# Substitutions in a minibinder against a Planctomycetaceae lytic transglycosylase

The target was a lytic transglycosylase from Planctomycetaceae.

Target sequence: MKLIYGSRWFRAKHRMTEVWDEEHAMRAHLEKRPYAVLIEDGYVLRCFLEIDRDYVGVGFLDEHKREFLSYQFQEVEAGRLFLTMANYRKFEGEGDHTIEGTTYYFRMDGGLTIETEDFSTAVVSTKKTQVNVDGNWEGYPEFGNYNSITRVNR

Starting binder sequence: MSEDDEDEESEKARKLARKFVEELEKRGVRLLEGDPEKAKKLFKKVYDEFVKKNKVSPEEMKAALPFILRYMDLYGFSQRTFYKMAIESIQ

A model of the two together, with the target as the first chain:
Amino acid sequence: MKLIYGSRWFRAKHRMTEVWDEEHAMRAHLEKRPYAVLIEDGYVLRCFLEIDRDYVGVGFLDEHKREFLSYQFQEVEAGRLFLTMANYRKFEGEGDHTIEGTTYYFRMDGGLTIETEDFSTAVVSTKKTQVNVDGNWEGYPEFGNYNSITRVNR
Amino acid sequence: MSEDDEDEESEKARKLARKFVEELEKRGVRLLEGDPEKAKKLFKKVYDEFVKKNKVSPEEMKAALPFILRYMDLYGFSQRTFYKMAIESIQ
């Protein structure tokens, strides 16, 4: 897999705003300055990360560079991230029009709220339950090593 | 009973949040994610206009904030650009 570093993933335009070499990105990482990572598998974009101090966001990309799944991690203890939110988006056609969105909102105590909205009907369903959140914890990634935090299955 | 009342208040807050985020999208705020100063200026303008037009109290917008954050992400707004902006603007 190939890593492309830069200043920011421009979500609305599906591109990196400024590409950096590895040394620049490593310094940003070590100094806790904001940066982004785009991960390619072959010629196909897999995901991007946005890393900004205590926030790490991951966006998983489909063939049209749309985020069908996104993660929000918060650093709740030094060096430990917790996955607080996961959003699944379904699209229609090749455009960015979301037809269904499902949000998983996780609490560290195991509380889970799931909200699904059908955007064509505006019908919302909400479920609240308890789950094992051991898989929501991640170590803060080492520079260049993003495999664990970019797992789709948790 | 009490759980049903919470669901109904949450639904009001959710609908308000969706309406506000749709207005942000209509006004082109999402596309300004690469220019945070311009994005902040327009976000605040839309917010002020929205609360006046819809006669919404600051308390109602605060209650909607968690859903606003969710809808912004679902609609493809940059979390990095807009998350803190929303929290700071919706006091």
């Amino acid at each position: 897999m190939k890593l492309i570093y830069g200043s920011r993933w421009f979500r609305a335009k599906h591109r990196m705003t400024e590409v950096w070499d590895e040394e620049h990105a490593m310094r940003a990482h070590l100094e806790k300055r904001p940066y982004a990572v785009l991960i390619e598998d072959g010629y196909v974009l897999r995901c991007f990360l946005e890393i900004d101090r205590d926030y790490v966001g991951v966006g998983f990309l489909d063939e049209h560079k749309r985020e069908f799944l996104s993660y929000q991690f918060q650093e709740v203890e030094a060096g430990r991230l917790f996955l607080t939110m996961a959003n699944y988006r379904k699209f229609e056609g090749e455009g960015d029009h979301t037809i269904e969105g499902t949000t998983y909102y996780f609490r560290m105590d195991g509380g889970l709220t799931i909200e699904t909205e059908d955007f064509s009907t505006a019908v919302v369903s909400t479920k609240k339950t308890q789950v094992n959140v051991d898989g929501n914890w991640e170590g803060y990634p080492e520079f260049g090593n993003y495999n664990s935090i970019t797992r789709v299955n948790r | 009973m009490s759980e049903d009342d919470e669901d109904e208040e949450s639904e009001k807050a959710r609908k308000l949040a969706r309406k506000f985020v749709e207005e942000l999208e209509k006004r082109g705020v999402r596309l300004l994610e690469g220019d945070p100063e311009k994005a902040k200026k327009l976000f605040k303008k839309v917010y002020d206009e929205f609360v006046k037009k819809n006669k919404v109290s600051p308390e109602e917008m605060k209650a909607a904030l968690p859903f606003i954050l969710r809808y912004m992400d679902l609609y493809g707004f940059s979390q990095r650009t807009f998350y803190k902006m929303a929290i700071e603007s919706i006091q």

All structures and binding effects described here were computed rather than measured, so experiments might show otherwise.

## Threonine in place of Asp73, alanine in place of Gly76

With these substitutions, the complex was predicted to form about as readily as with the starting design. In binder helix 3, Asp73 had formed a salt bridge with target Arg11 and hydrogen bonds with target Ser70 and Asn87, but lay near the like charge of target Glu67. Threonine instead rested against target Met85 and Asn87, so new packing and reduced repulsion may have offset the lost bonds. Ala76, like glycine, made little contact. The starting design was retained.

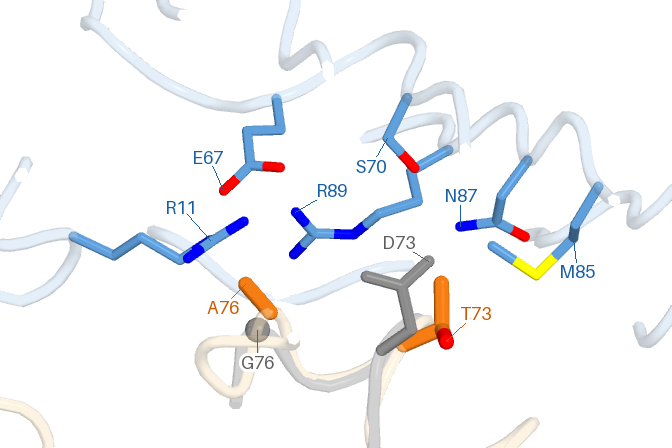
Threonine in place of Asp73 and alanine in place of Gly76 near target Arg11, Glu67, Met85 and Asn87, with old side chains gray, new ones orange and target residues blue. Each close-up shows one of several predicted models, with close polar atoms joined by dashes; only those that persist from model to model count as bonds in the text.

## Phenylalanine in place of both Arg30 and Arg80

This candidate's predicted affinity was lower than the starting design's, and it was dropped. Binder Arg30 had only grazed the target, whereas Arg80, in helix 4, had paired with target Glu50 and hydrogen-bonded to the backbone of target Ser7. Phenylalanine can make neither bond, a plausible cost, although the candidate could not be placed reliably.

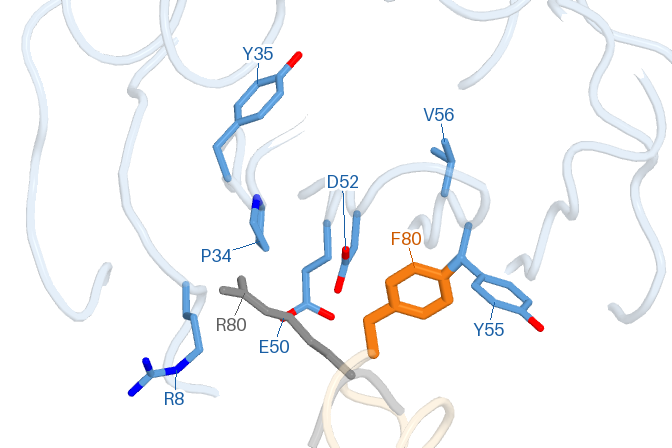
Phenylalanine in place of Arg80, near target Arg8, Pro34, Glu50 and Asp52.

## Histidine in place of Phe67, lysine in place of Gly76

The binder showed a predicted gain in affinity over the starting design. Binder position 67 remained marginal, but Lys76 reached from its loop to pack against target Arg11 and Glu67 and form a salt bridge with target Asp96. Binder Asp73 also gained a salt bridge with target Arg89. A long, positive side chain near two acidic residues was the likelier explanation, though it was not tested alone. Both substitutions were carried forward.

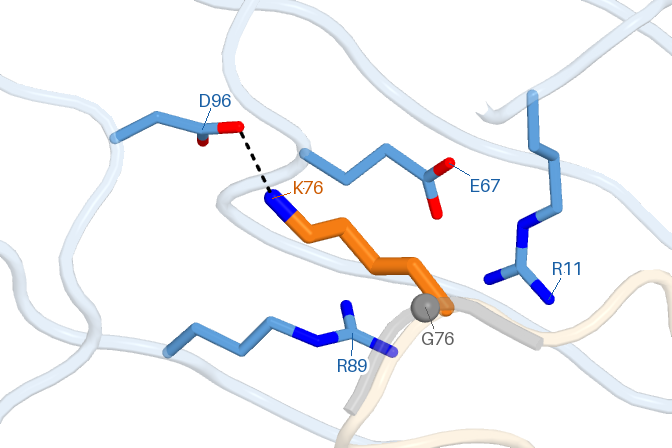
Lysine in place of Gly76, near target Arg11, Glu67, Arg89 and Asp96.

## Serine in place of Tyr71, phenylalanine in place of Tyr75

Modelled binding was far worse than that of the best design so far, and neither substitution was kept. In helix 3, Tyr71 had packed against and hydrogen-bonded to target Glu117, while Tyr75 lay against target Phe119. Serine was probably too short to replace the first tyrosine, but no dependable structure emerged, and loss of the Tyr75 hydroxyl could also have mattered.

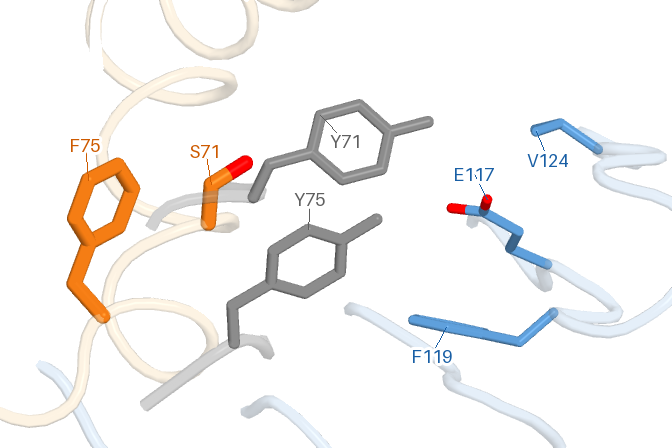
Serine in place of Tyr71 and phenylalanine in place of Tyr75, near target Glu117, Phe119 and Val124.

## Methionine in place of Arg14, asparagine in place of Glu33

Predicted binding was severely impaired, and the candidate was discarded. Arg14, in helix 1, had leaned on target Val124. The binder's loop residue Glu33 had hydrogen-bonded to the backbone of target Arg11 and Ala12, which a shorter, neutral asparagine might do poorly. The new binding arrangement was too uncertain to check this.

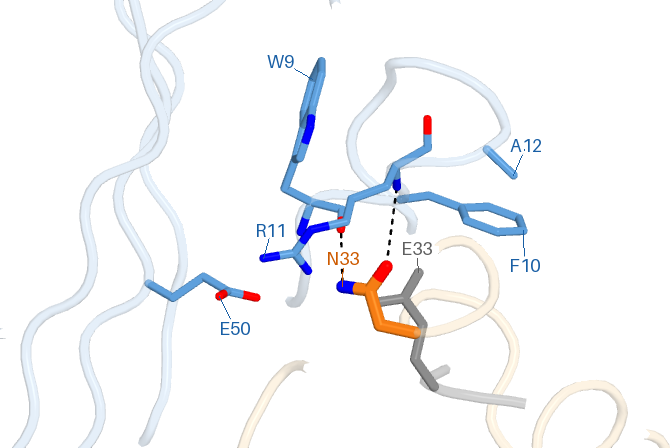
Asparagine in place of Glu33, near target Phe10, Arg11 and Ala12.

## Histidine in place of Arg70, aspartate in place of Arg80

Computed affinity sank far below that of the best design so far, so both arginines stayed. Binder Arg70 and Arg80 had formed salt bridges with target Glu115 and Glu50, respectively. The new contacts were unresolved, but both bridges were probably lost, and aspartate would bring negative charge toward target Glu50 and Asp52.

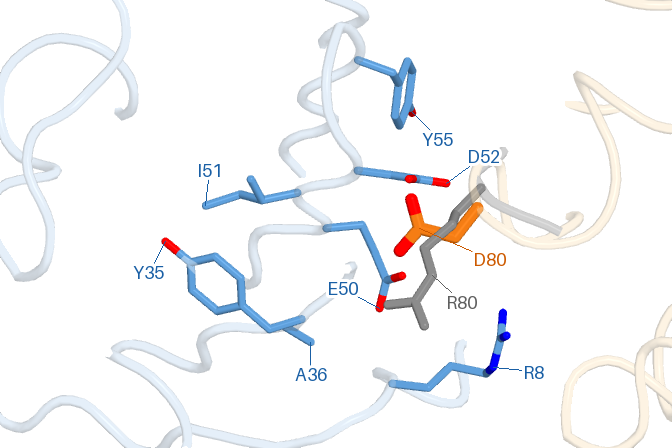
Aspartate in place of Arg80, laid onto the earlier design's pose, near target Arg8, Glu50 and Asp52.

## Isoleucine in place of Ser89, phenylalanine in place of Ile90

The complex was expected to form about as readily as with the best design so far. Neither of these helix 4 positions made lasting target contact before or after, so the added hydrophobic bulk apparently had nothing to engage. The substitutions were not adopted.

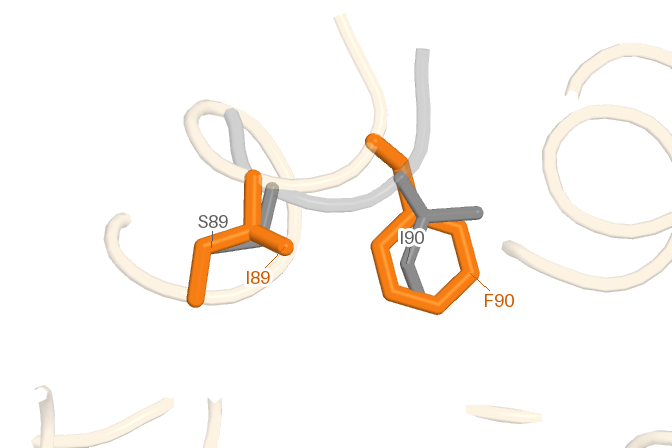
Isoleucine in place of Ser89 and phenylalanine in place of Ile90, with no target residue close enough to draw.

## Aspartate in place of Pro36, asparagine in place of Leu74

This candidate's modelled affinity seemed much the same as that of the best design so far. Binder position 36 stayed peripheral. Leu74 had packed against target Asn87, Gly101 and Phe119, whereas asparagine hydrogen-bonded to target Arg89, perhaps compensating for the lost packing. Neither substitution was retained.

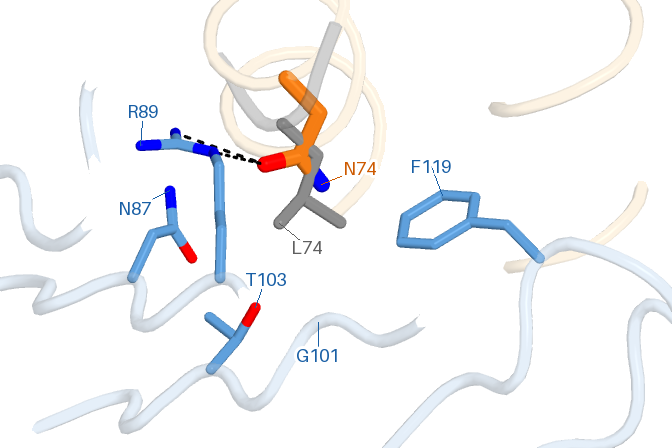
Asparagine in place of Leu74, near target Asn87, Arg89, Gly101 and Phe119.

## Asparagine in place of Tyr71, histidine in place of Asp73

The binder showed a large predicted loss in affinity relative to the best design so far, and the pair was rejected. The substitutions removed the ring that met target Glu117 and the negative charge that paired with target Arg11 and Arg89. Either loss could have been responsible, and no trustworthy complex was obtained.

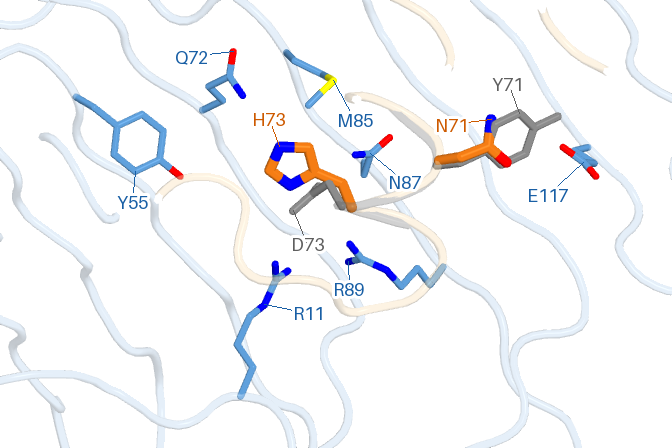
Asparagine in place of Tyr71 and histidine in place of Asp73, laid onto the earlier design's pose, near target Arg11, Arg89 and Glu117.

## Methionine in place of Pro66, tyrosine in place of Gln79

Computed binding was much worse than that of the best design so far, and the candidate was set aside. Binder Pro66 had only brushed target Tyr105, while Gln79, in helix 4, had packed against and hydrogen-bonded to target Tyr55. With no reliable placement for the candidate, these contacts did not explain so large a decline.

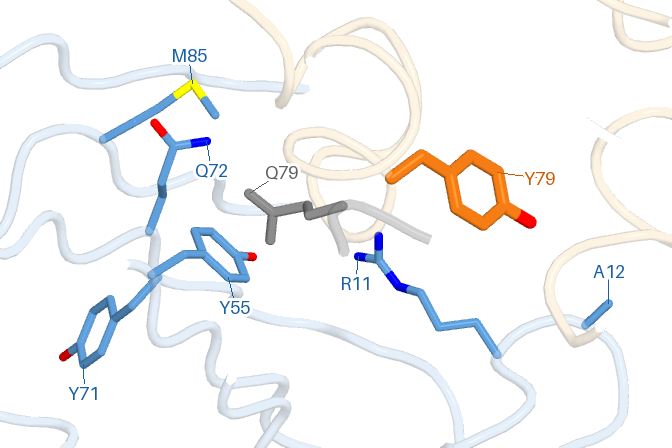
Tyrosine in place of Gln79, laid onto the earlier design's pose, near target Arg11, Tyr55 and Gln72.

## Arginine in place of Tyr83, leucine in place of Ile90

Predicted binding was improved, and both substitutions were carried forward. Arg83, in helix 4, kept tyrosine's hydrogen bond to target Gln74 but packed against target Tyr55 instead of Gln72. Binder Asp7 gained a salt bridge with target Lys128, and target Glu50 traded its bridge to binder Arg80 for hydrogen bonds with binder Ser78 and the Gln79 backbone. Leu90 made no steady contact, which suggested, without proving, that arginine drove the gain.

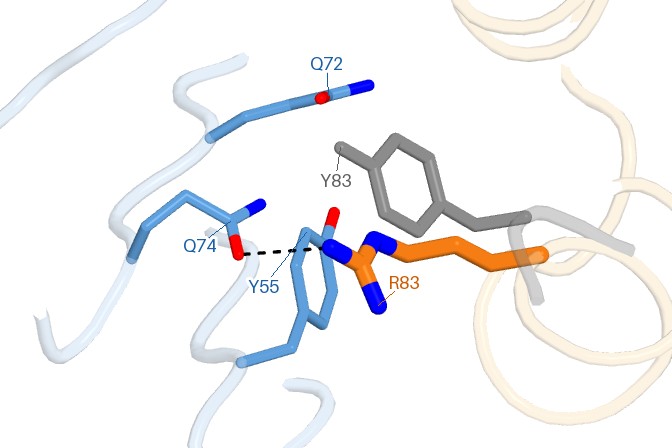
Arginine in place of Tyr83, near target Tyr55, Gln72 and Gln74.

## Methionine in place of Arg14, phenylalanine in place of Tyr75

Expected affinity fell far below that of the best design so far, and neither substitution was kept. The original residues had contacted target Val124 and Phe119, respectively, and their replacements could not be positioned with confidence. Each substitution had appeared in an earlier unfavorable pair, but never alone, so the arginine, the tyrosine hydroxyl or both may have been needed.

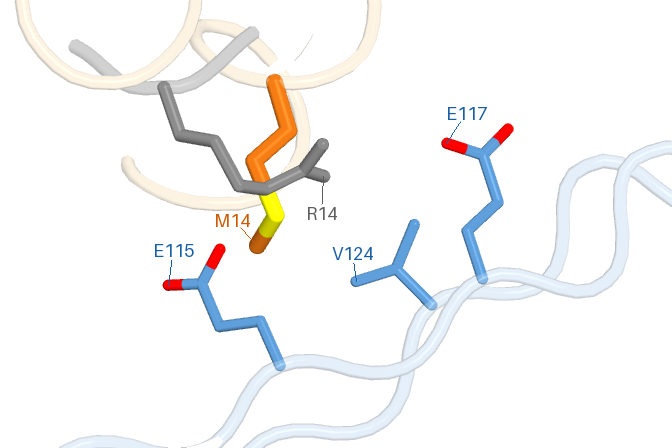
Methionine in place of Arg14, near target Glu115, Glu117 and Val124.

## Aspartate in place of Phe77, valine in place of Arg83

The complex was predicted to form far less readily, so the best design so far stood. Binder Phe77, in a loop, had bonded to target Arg11 through its backbone. Aspartate may have unsettled that loop, and valine could not reproduce Arg83's hydrogen bond to target Gln74. The modelled geometry was too uncertain to confirm either explanation.

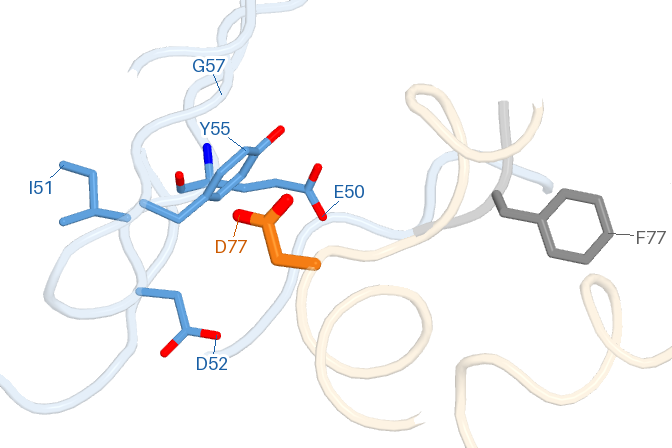
Aspartate in place of Phe77, laid onto the earlier design's pose, near target Glu50, Asp52 and Tyr55.

## Methionine in place of Leu74, phenylalanine in place of Gln79

This candidate's predicted affinity was higher than that of the best design so far, and both substitutions were carried forward. Gln79 had packed only against target Tyr55, whereas phenylalanine also met target Arg11, Phe48, Glu50, Gly57 and Val58, mostly strand residues. Met74 extended leucine's packing on target Asn87 to target Arg89, Gly101 and Phe119. Broader packing apparently outweighed lost hydrogen bonds to target Glu50. The earlier Tyr79 candidate may therefore have suffered from its hydroxyl or the accompanying Met66, rather than from ring size.

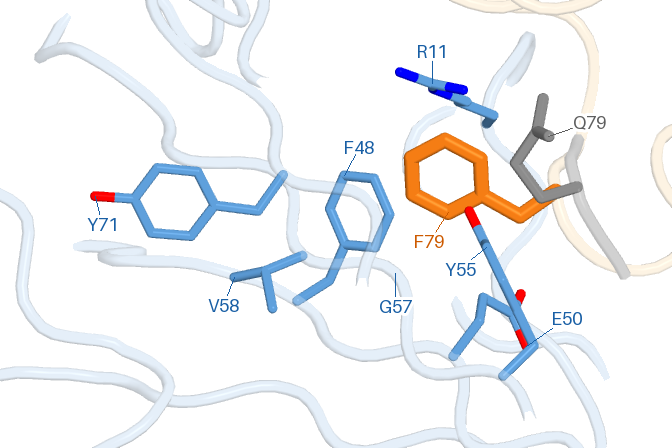
Phenylalanine in place of Gln79, near target Arg11, Phe48, Glu50, Tyr55, Gly57 and Val58.

## Alanine in place of Asp73, tyrosine in place of Phe77

The binder showed a computed loss in affinity relative to the best design so far, and the pair was dropped. Ala73 kept a backbone hydrogen bond to target Arg89 but lost the salt bridges to target Arg11 and Arg89 and the hydrogen bonds to target Ser70, Gln72 and Asn87. Unlike threonine earlier, it gained no packing that might compensate. Binder position 77 also lost its backbone bond to target Arg11, so both substitutions may have contributed.

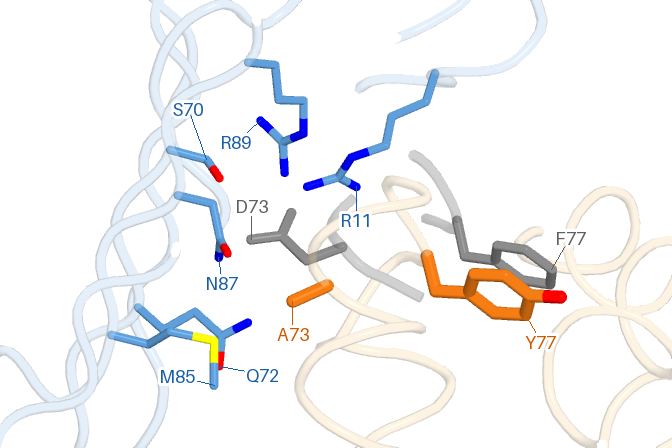
Alanine in place of Asp73 and tyrosine in place of Phe77, near target Arg11, Ser70, Gln72, Asn87 and Arg89.

## The best design and what the predictions favored

The best design overall carried His67, Met74, Lys76, Phe79, Arg83 and Leu90. It was predicted to bind far better than the starting design, with a confidently modelled interface.

Final binder sequence: MSEDDEDEESEKARKLARKFVEELEKRGVRLLEGDPEKAKKLFKKVYDEFVKKNKVSPEEMKAALPHILRYMDMYKFSFRTFRKMAIESLQ

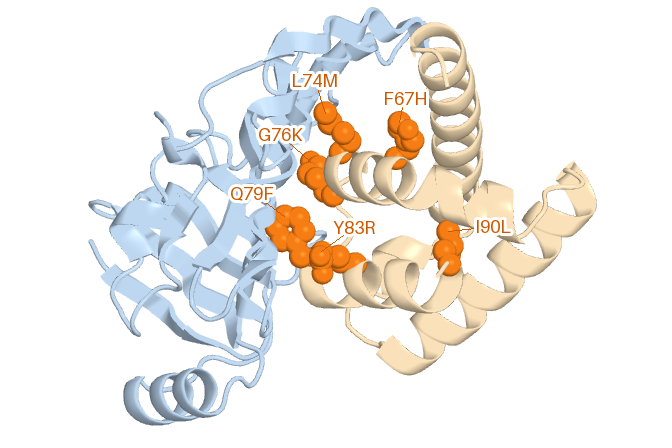
The whole final complex, with the target pale blue, the binder pale orange and side chains that differ from the start as orange spheres.

Binder helices 3 and 4 and their connecting loop carried most of the interface. Because substitutions came in pairs, preferences at single positions remained inferences. The predictions favored long, positive side chains at binder positions 70, 76 and 80, near target Glu115, Asp96 and Asp52, respectively, and arginine at 83, reaching target Tyr55 and Gln74. They also favored phenylalanine at 79 and methionine at 74 for broad packing, tyrosines at 71 and 75 against target Glu117 and Phe119, and aspartate at 73 between target Arg11 and Arg89. Binder Asp7, Arg14, Arg18 and Glu33 supplied further contacts.

The predictions disfavored pairs that replaced interface arginines, shortened Tyr71 or Glu33, altered Tyr75 or Phe77, or combined Met66 with Tyr79. Added hydrophobic bulk at binder positions 89 and 90, away from the target, brought no predicted benefit.